# Substitutions in a nanobody directed at a DUF4406 protein

The DUF4406 domain-containing protein of *Treponema peruense* poses a mixed chemical problem. Its site combines aromatic and aliphatic side chains, which favor burial, with charged and backbone groups that need partners when water is displaced. All structures and effects described here are computed rather than measured, and real binding may differ.

Target: MIDYALAYLVERASEKRKKTVYISGQITGLDEGEYKALFNKAEDVLRQFGYEPVNPATLDETENTKNWSWHDYMKRDIKLICDCDYIYLLPNWRNSKGATFEYMIADALNIPCLNIQDVQEALG

Starting nanobody: QVQLVESGGGLVQAGGSLRLSCAASGFTFSSDMMAWYRQAPGKEREWVAAIGVDGSVAKYADSVKGRFTISRDNAKNTVYLQMNSLKPEDTAVYYCYVLYRRKYWGQGTQVTVSA

Modelled complex:
Amino acid sequence: MIDYALAYLVERASEKRKKTVYISGQITGLDEGEYKALFNKAEDVLRQFGYEPVNPATLDETENTKNWSWHDYMKRDIKLICDCDYIYLLPNWRNSKGATFEYMIADALNIPCLNIQDVQEALG
Amino acid sequence: QVQLVESGGGLVQAGGSLRLSCAASGFTFSSDMMAWYRQAPGKEREWVAAIGVDGSVAKYADSVKGRFTISRDNAKNTVYLQMNSLKPEDTAVYYCYVLYRRKYWGQGTQVTVSA
């Protein structure tokens, strides 16, 4: 029991993990180079500020998504949002049905939207 | 309950310096970025500076680069804004800012820079 409480306290100290941030924005309607540049720029800035970004645009490079429908992407992305501390909305998010749904889901789950002014200015 | 309390404002002549402090409580201070904003009379609130979770990265608005320095002391749950070479256009209410479940602002501290 004593070792138990000590182990718990050590785990609590190590929980100084970085807060995770899901990046949401327009993919459909942009070419691959365009949307990847926007997502990767946001990832870079979030990482500089000490967060752990979750960038869905780069996960496609590590997963077999050739036959994925829009709903397959949404299901994957909703799972990622559920595990994040924050969501970050790219400036173009209102142009995207997927990003709009992601915002609505995050809001319903009390996952706050991170508002970093520097990221907003860098992305134009 | 999140609380942000700014202090250190006052009246200073142009070219002078002030150091603002923001004492934070009610959240895990070291886990989130902090920022300073300001609002001049008749203007919208504008971003001034931001600092990352461990203090190693800081960013500034162009109007204050080279004159202002943001810092944080995570042991004291305090963020600072050192303001040097102050100008009359720096006159504003300065606000501390953090996102924790929702946006939180302090009450503000008045900085007035006389010509």
């Amino acid at each position: 029991m004593i070792d138990y409480a000590l182990a718990y306290l050590v785990e609590r100290a190590s929980e100084k993990r970085k807060k995770t941030v899901y990046i949401s924005g327009q993919i459909t309607g942009l070419d691959e180079g365009e949307y990847k540049a926007l997502f990767n720029k946001a990832e870079d800035v979030l990482r500089q500020f000490g967060y752990e970004p979750v960038n869905p645009a780069t996960l496609d490079e590590t997963e077999n998504t050739k036959n994925w429908s829009w709903h397959d992407y949404m299901k994957r992305d909703i799972k990622l949002i559920c595990d994040c501390d924050y969501i970050y909305l790219l400036p173009n998010w209102r142009n995207s049905k997927g990003a709009t749904f992601e915002y609505m889901i995050a809001d319903a789950l009390n996952i706050p939207c991170l508002n970093i002014q520097d990221v907003q200015e860098a992305l134009g | 309950q999140v609380q942000l309390v700014e202090s250190g404002g006052g009246l200073v002549q142009a070219g002078g310096s002030l150091r603002l402090s923001c004492a934070a409580s009610g959240f895990t201070f070291s886990s989130d970025m902090m920022a300073w904003y300001r609002q001049a009379p008749g203007k919208e609130r504008e971003w001034v500076a931001a600092i990352g979770v461990d203090g190693s990265v800081a960013k500034y608005a162009d109007s204050v680069k080279g004159r202002f320095t943001i810092s944080r002391d995570n042991a004291k749950n305090t963020v600072y804004l050192q303001m040097n070479s102050l100008k009359p256009e720096d006159t504003a209410v300065y606000y501390c800012y953090v996102l924790y479940r929702r946006k939180y602002w302090g009450q503000g501290t008045q900085v007035t820079v006389s010509a």

Numbering is sequential, without an antibody scheme. Initially, binder M33 in CDR1 and several CDR2 residues surround target F49, while binder L99 in CDR3 meets target Y86 and L114. Each design makes substitutions in the parent, the best binder so far.

## 1. D32Y

Binder D32, in CDR1, touches and hydrogen-bonds to target Y86. The predicted effect of D32Y on binding is favorable, and this design becomes the parent. Y32 rests against target K19, while binder Y100 gains a backbone hydrogen bond to target Y86. The ring plausibly suits the lysine's hydrocarbon stem and costs less to desolvate than a carboxylate.

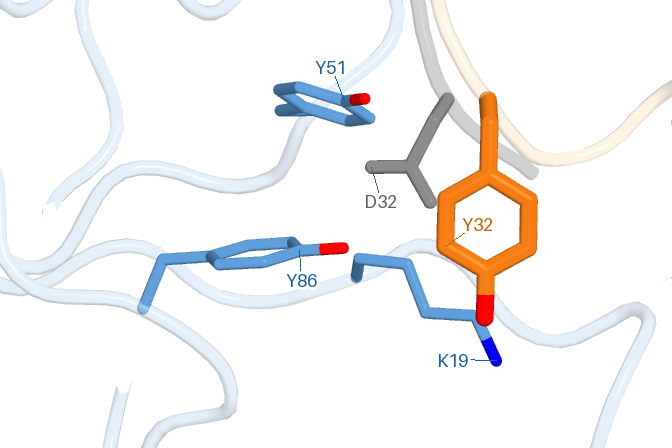
D32Y, with the old side chain gray, the new one orange, and target K19, Y51 and Y86 blue. Dashes in these pictures mark polar contacts in a single prediction; the discussion ignores those that don't recur across predictions.

## 2. M33Y

Binder M33 packs against target F49 and Y51, with a backbone hydrogen bond to the latter. With M33Y, predicted affinity falls sharply. No reliable complex emerges; a rigid ring may not fit where flexible methionine does.

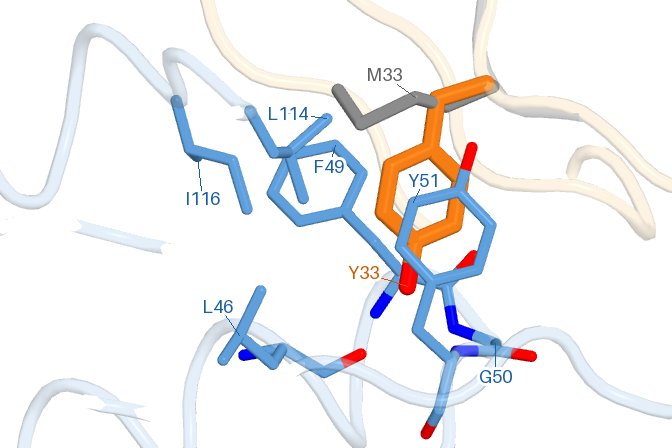
M33Y overlaid on the parent's pose, near target F49, Y51 and I116.

## 3. V57T/R101K

Binder V57, in CDR2, contacts target Q48 and F49; R101, in CDR3, grazes target P112. The change is expected to tighten the binder's hold, and both substitutions are carried forward. T57 still touches target Q48 and now hydrogen-bonds to its backbone, while K101 remains peripheral. Adding a hydroxyl at similar size is the likelier cause, although neither substitution is tested alone.

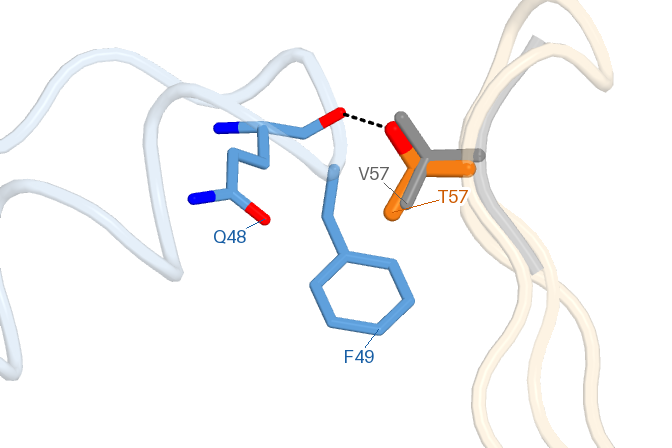
V57T beside target Q48 and F49.

## 4. Y32T/A50F/T57A

Binder Y32 touches target K19, A50 in CDR2 touches target F49, and T57 bonds to the target's Q48 backbone. The modelled variant binds far less favorably than the parent. Its placement is uncertain, but losing the ring and the hydrogen bond, or crowding target F49, could each contribute.

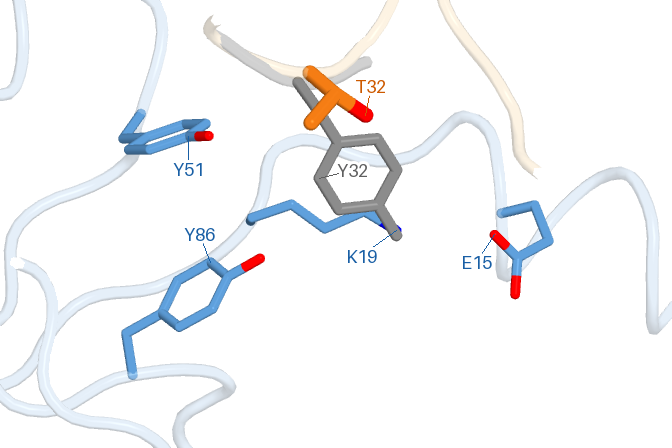
Y32T overlaid on the parent's pose, near target K19 and Y86.

## 5. S31V/Y32S/I51L

Binder S31, in CDR1, hydrogen-bonds to the target's E15 backbone, Y32 lies against target K19, and I51 in CDR2 skims target F49. For predicted binding, the combination is very harmful. No dependable pose remains, perhaps because valine lacks the hydroxyl and serine cannot replace aromatic packing.

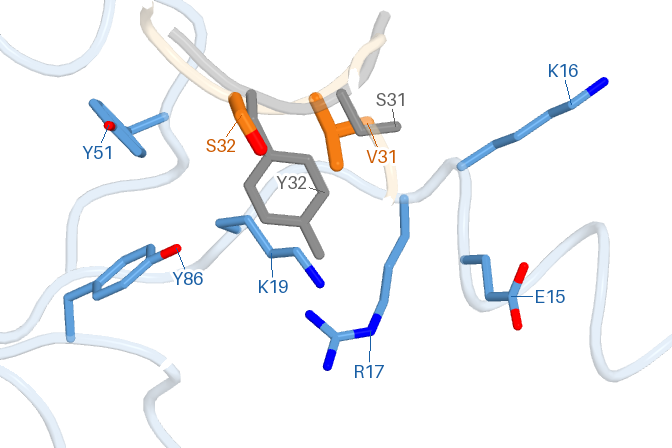
S31V/Y32S near target E15, K16 and K19.

## 6. S31A/A50D

Binder S31 bonds to the target's E15 backbone, and A50 contacts target F49. Put simply, S31A/A50D is predicted to make the binder stick much less tightly. Its contacts cannot be assigned, but a lost hydroxyl and a carboxylate against a phenyl ring are both plausible penalties.

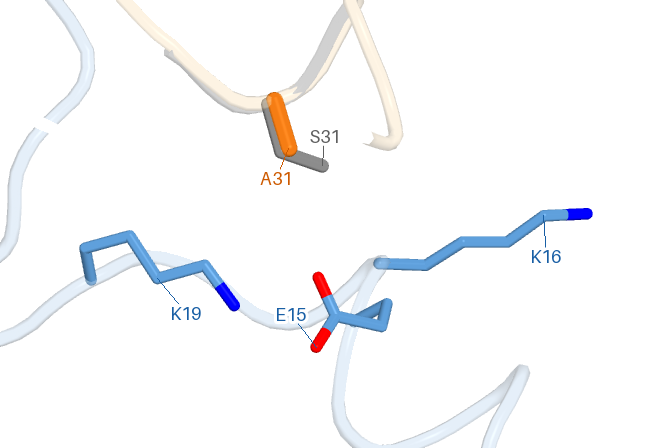
S31A overlaid on the parent's pose, near target E15, K16 and K19.

## 7. G52L

Binder G52, in CDR2, makes only glancing contact with target F49. Evaluated computationally for binding, G52L is strongly unfavorable. This substitution alone leaves the complex undefined, suggesting that the position lacks room for leucine or needs glycine's backbone freedom.

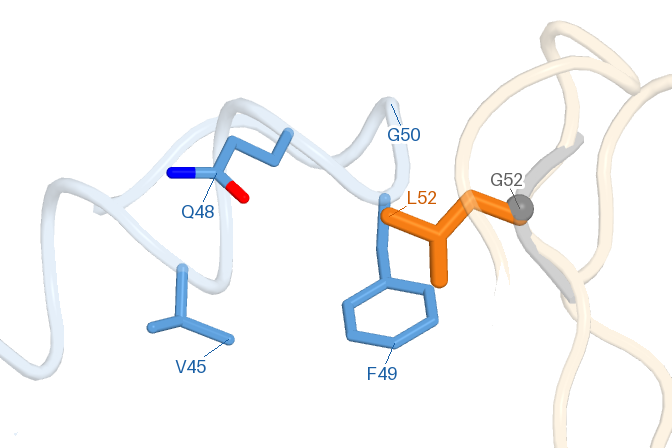
G52L overlaid on the parent's pose, near target Q48, F49 and G50.

## 8. M33L/G52M/K59Y

Binder M33, G52 and K59 (CDR2) all border target F49; M33 also meets target Y51, and K59 target D118. With these substitutions, computed affinity drops steeply. The binder finds no settled position. Bulk at 52 may suffice, as G52L suggests, so the other substitutions cannot be judged.

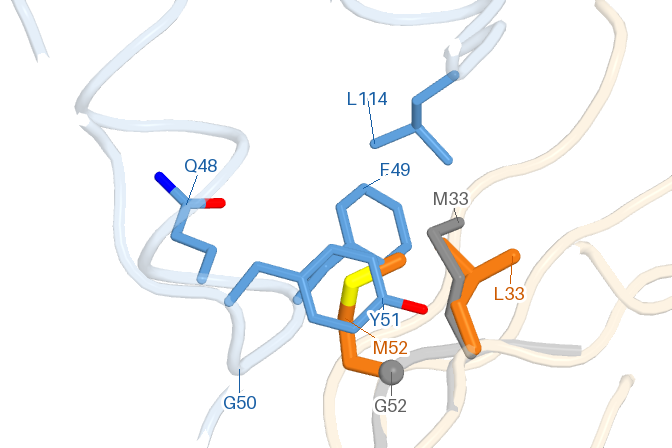
M33L/G52M overlaid on the parent's pose, near target F49 and Y51.

## 9. T28R/Y32W/L99I

Binder T28, in CDR1, touches target E15, and Y32 target K19. Binder L99 contacts target Y86, P112 and L114, with a backbone hydrogen bond to Y86. The expected hold after this change is much looser. No trustworthy geometry results; the larger indole or isoleucine's branching near the backbone might disturb packing.

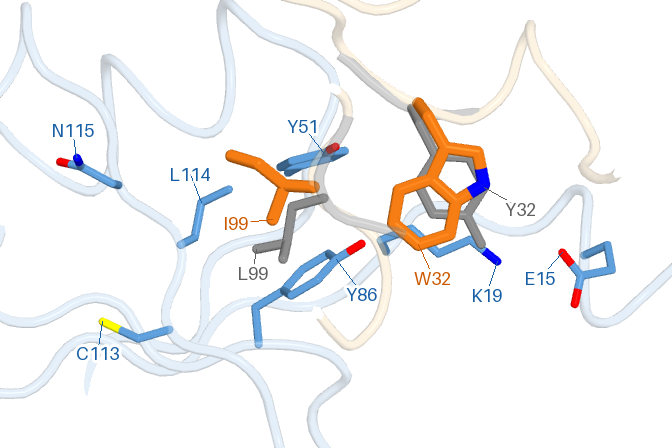
Y32W/L99I overlaid on the parent's pose, near target K19, Y86 and L114.

## 10. M33F/A50E/K59Y

Binder M33, A50 and K59 all lie against target F49. In the modelling, this variant binds far less favorably than the parent. It cannot be placed reliably, and it repeats two suspected liabilities: a ring at 33 and an acid at 50.

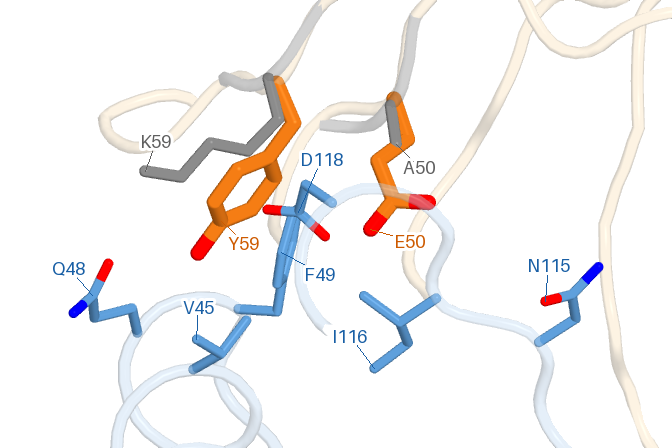
A50E/K59Y overlaid on the parent's pose, near target F49 and D118.

## 11. L99Y/Y100V

Binder L99 and Y100, in CDR3, both make backbone hydrogen bonds to target Y86. Replacing them is predicted to be severely detrimental to binding. The interface is unresolved, but tyrosine may overfill leucine's space beside target P112 and L114, displacing the loop.

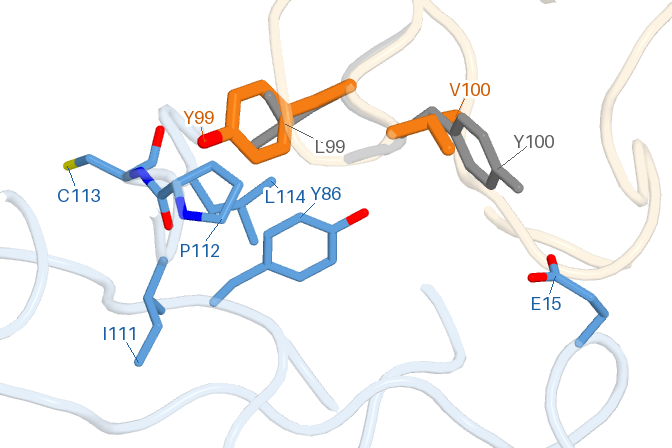
L99Y/Y100V overlaid on the parent's pose, near target Y86, P112 and L114.

## 12. T28V/K59P/Y100G

Binder T28 meets target E15, K59 meets target F49 and D118, and Y100 bonds to target Y86. In short, the variant is expected to stick far less tightly. No clear arrangement emerges. Proline removes a backbone hydrogen-bond donor and glycine adds flexibility, so either might unsettle the binding surface.

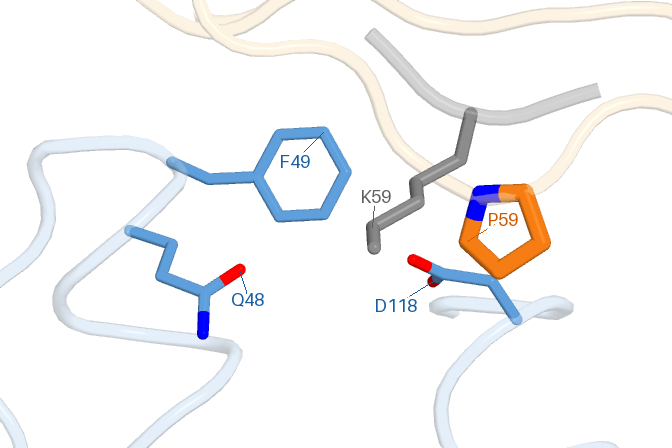
K59P overlaid on the parent's pose, near target Q48, F49 and D118.

## 13. T28H/S31R/L99V

Binder T28 and S31 engage target E15, while L99 spans target Y86, P112 and L114. The computed verdict on binding is unfavorable, and the parent stands. H28 now touches target K16; R31 bonds to that lysine's backbone and contacts target R17. Binder Y32 gains a hydrogen bond to target K19 and contact with target Y86, but V99 no longer reaches target P112, and binder V53 loses target Y51. The lost nonpolar packing may outweigh the CDR1 gains.

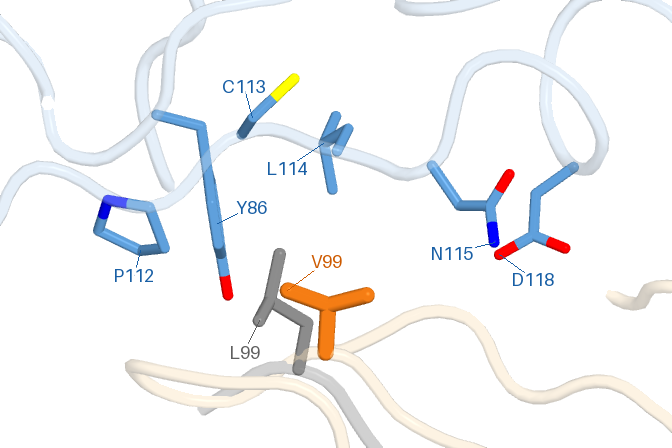
L99V beside target Y86, P112 and L114.

## 14. I51L/L99W/K101W

Binder I51 and K101 brush target F49 and P112, respectively, while L99 sits against target Y86, P112 and L114. With I51L/L99W/K101W, predicted affinity falls greatly. The bound orientation is indeterminate; an oversized indole at 99 is a reasonable but unproven explanation.

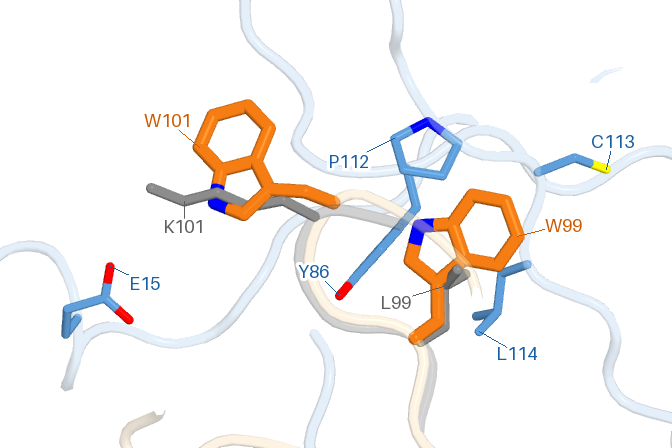
L99W/K101W overlaid on the parent's pose, near target Y86, P112 and L114.

## 15. T28D/A50I/Y100T

Binder T28 touches target E15, A50 touches target F49, and Y100 makes a backbone hydrogen bond to target Y86. The change gives a tighter predicted hold, and this design becomes the parent.

D28 forms a salt bridge with target K16, which also gains a hydrogen bond from binder S30. I50 retains contact with target F49, while T100 loses the backbone bond and only skirts target Y86 and P112. Binder Y32 gains the same interactions as in design 13, so these alone do not ensure improvement. Charge pairing and fuller hydrophobic cover of target F49 are plausible benefits, but the three contributions cannot be separated.

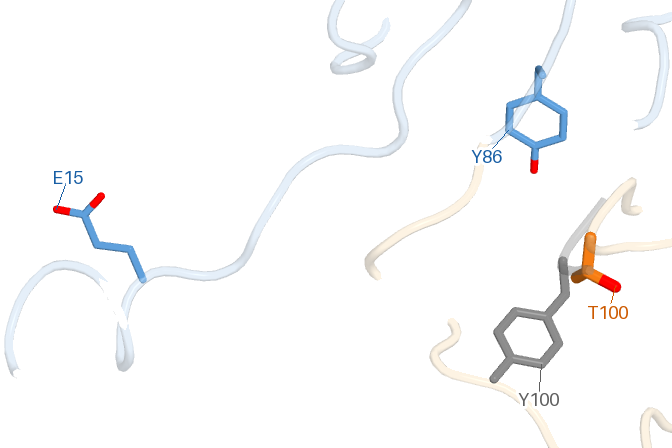
Y100T near target E15 and Y86.

## 16. S30E/V53F/L99T

Binder S30, in CDR1, bonds to target K16. Binder V53, in CDR2, shares a backbone-to-backbone hydrogen bond with target F49 and touches target G50 and Y51; L99 covers target Y86, P112 and L114. The modelled variant binds much less favorably than the parent. No credible pose is found, possibly because phenylalanine disrupts the close backbone approach or threonine supplies too little nonpolar surface.

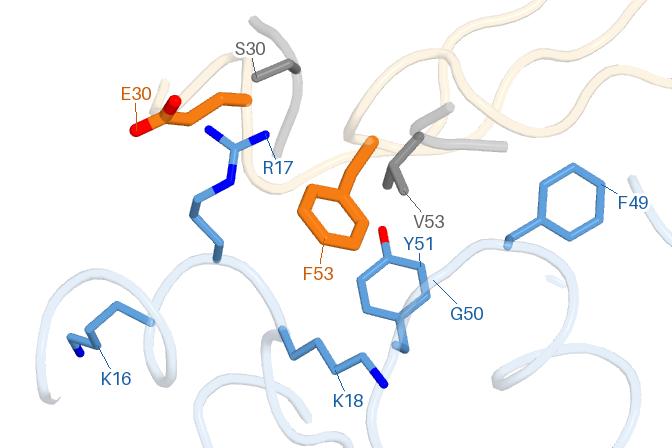
S30E/V53F near target K16, F49, G50 and Y51.

## What the predictions favor

The best design is design 15, which carries T28D/Y100T/A50I together with the inherited D32Y/V57T/R101K. It is predicted to bind far better than the starting nanobody, with a confidently modelled interface.

Final sequence: QVQLVESGGGLVQAGGSLRLSCAASGFDFSSYMMAWYRQAPGKEREWVAIIGVDGSTAKYADSVKGRFTISRDNAKNTVYLQMNSLKPEDTAVYYCYVLTKRKYWGQGTQVTVSA

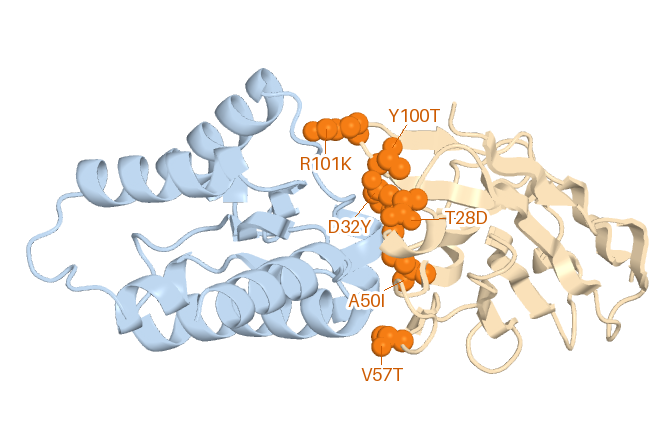
The final complex, with the target pale blue, the binder pale orange and side chains that differ from the start as orange spheres.

The predictions favor closely fitted aliphatic side chains against the target's aromatic residues. Binder M33, I50 and V53 cover the surface around target F49 and Y51, supported by binder K59, while binder L99 covers target Y86, P112 and L114. Backbone hydrogen bonds at binder positions 33, 53 and 99 accompany this packing.

Around that center, they favor matched polar partners: an acid at 28 and a hydroxyl at 30 for target K16, tyrosine at 32 for target K19 and Y86, and threonine at 57 for the target's Q48 backbone. In the binder's framework, Y37 bonds to target D118 and W47 contacts target E121.

The clearest things to avoid are tyrosine at 33 and leucine in place of glycine at 52, each tested alone. Combined substitutions argue more tentatively against acids or a ring at 50, a ring at 53, and replacing Y32, K59 or L99. At position 99, no design with a smaller, larger or differently branched side chain matches its leucine-bearing parent in predicted binding.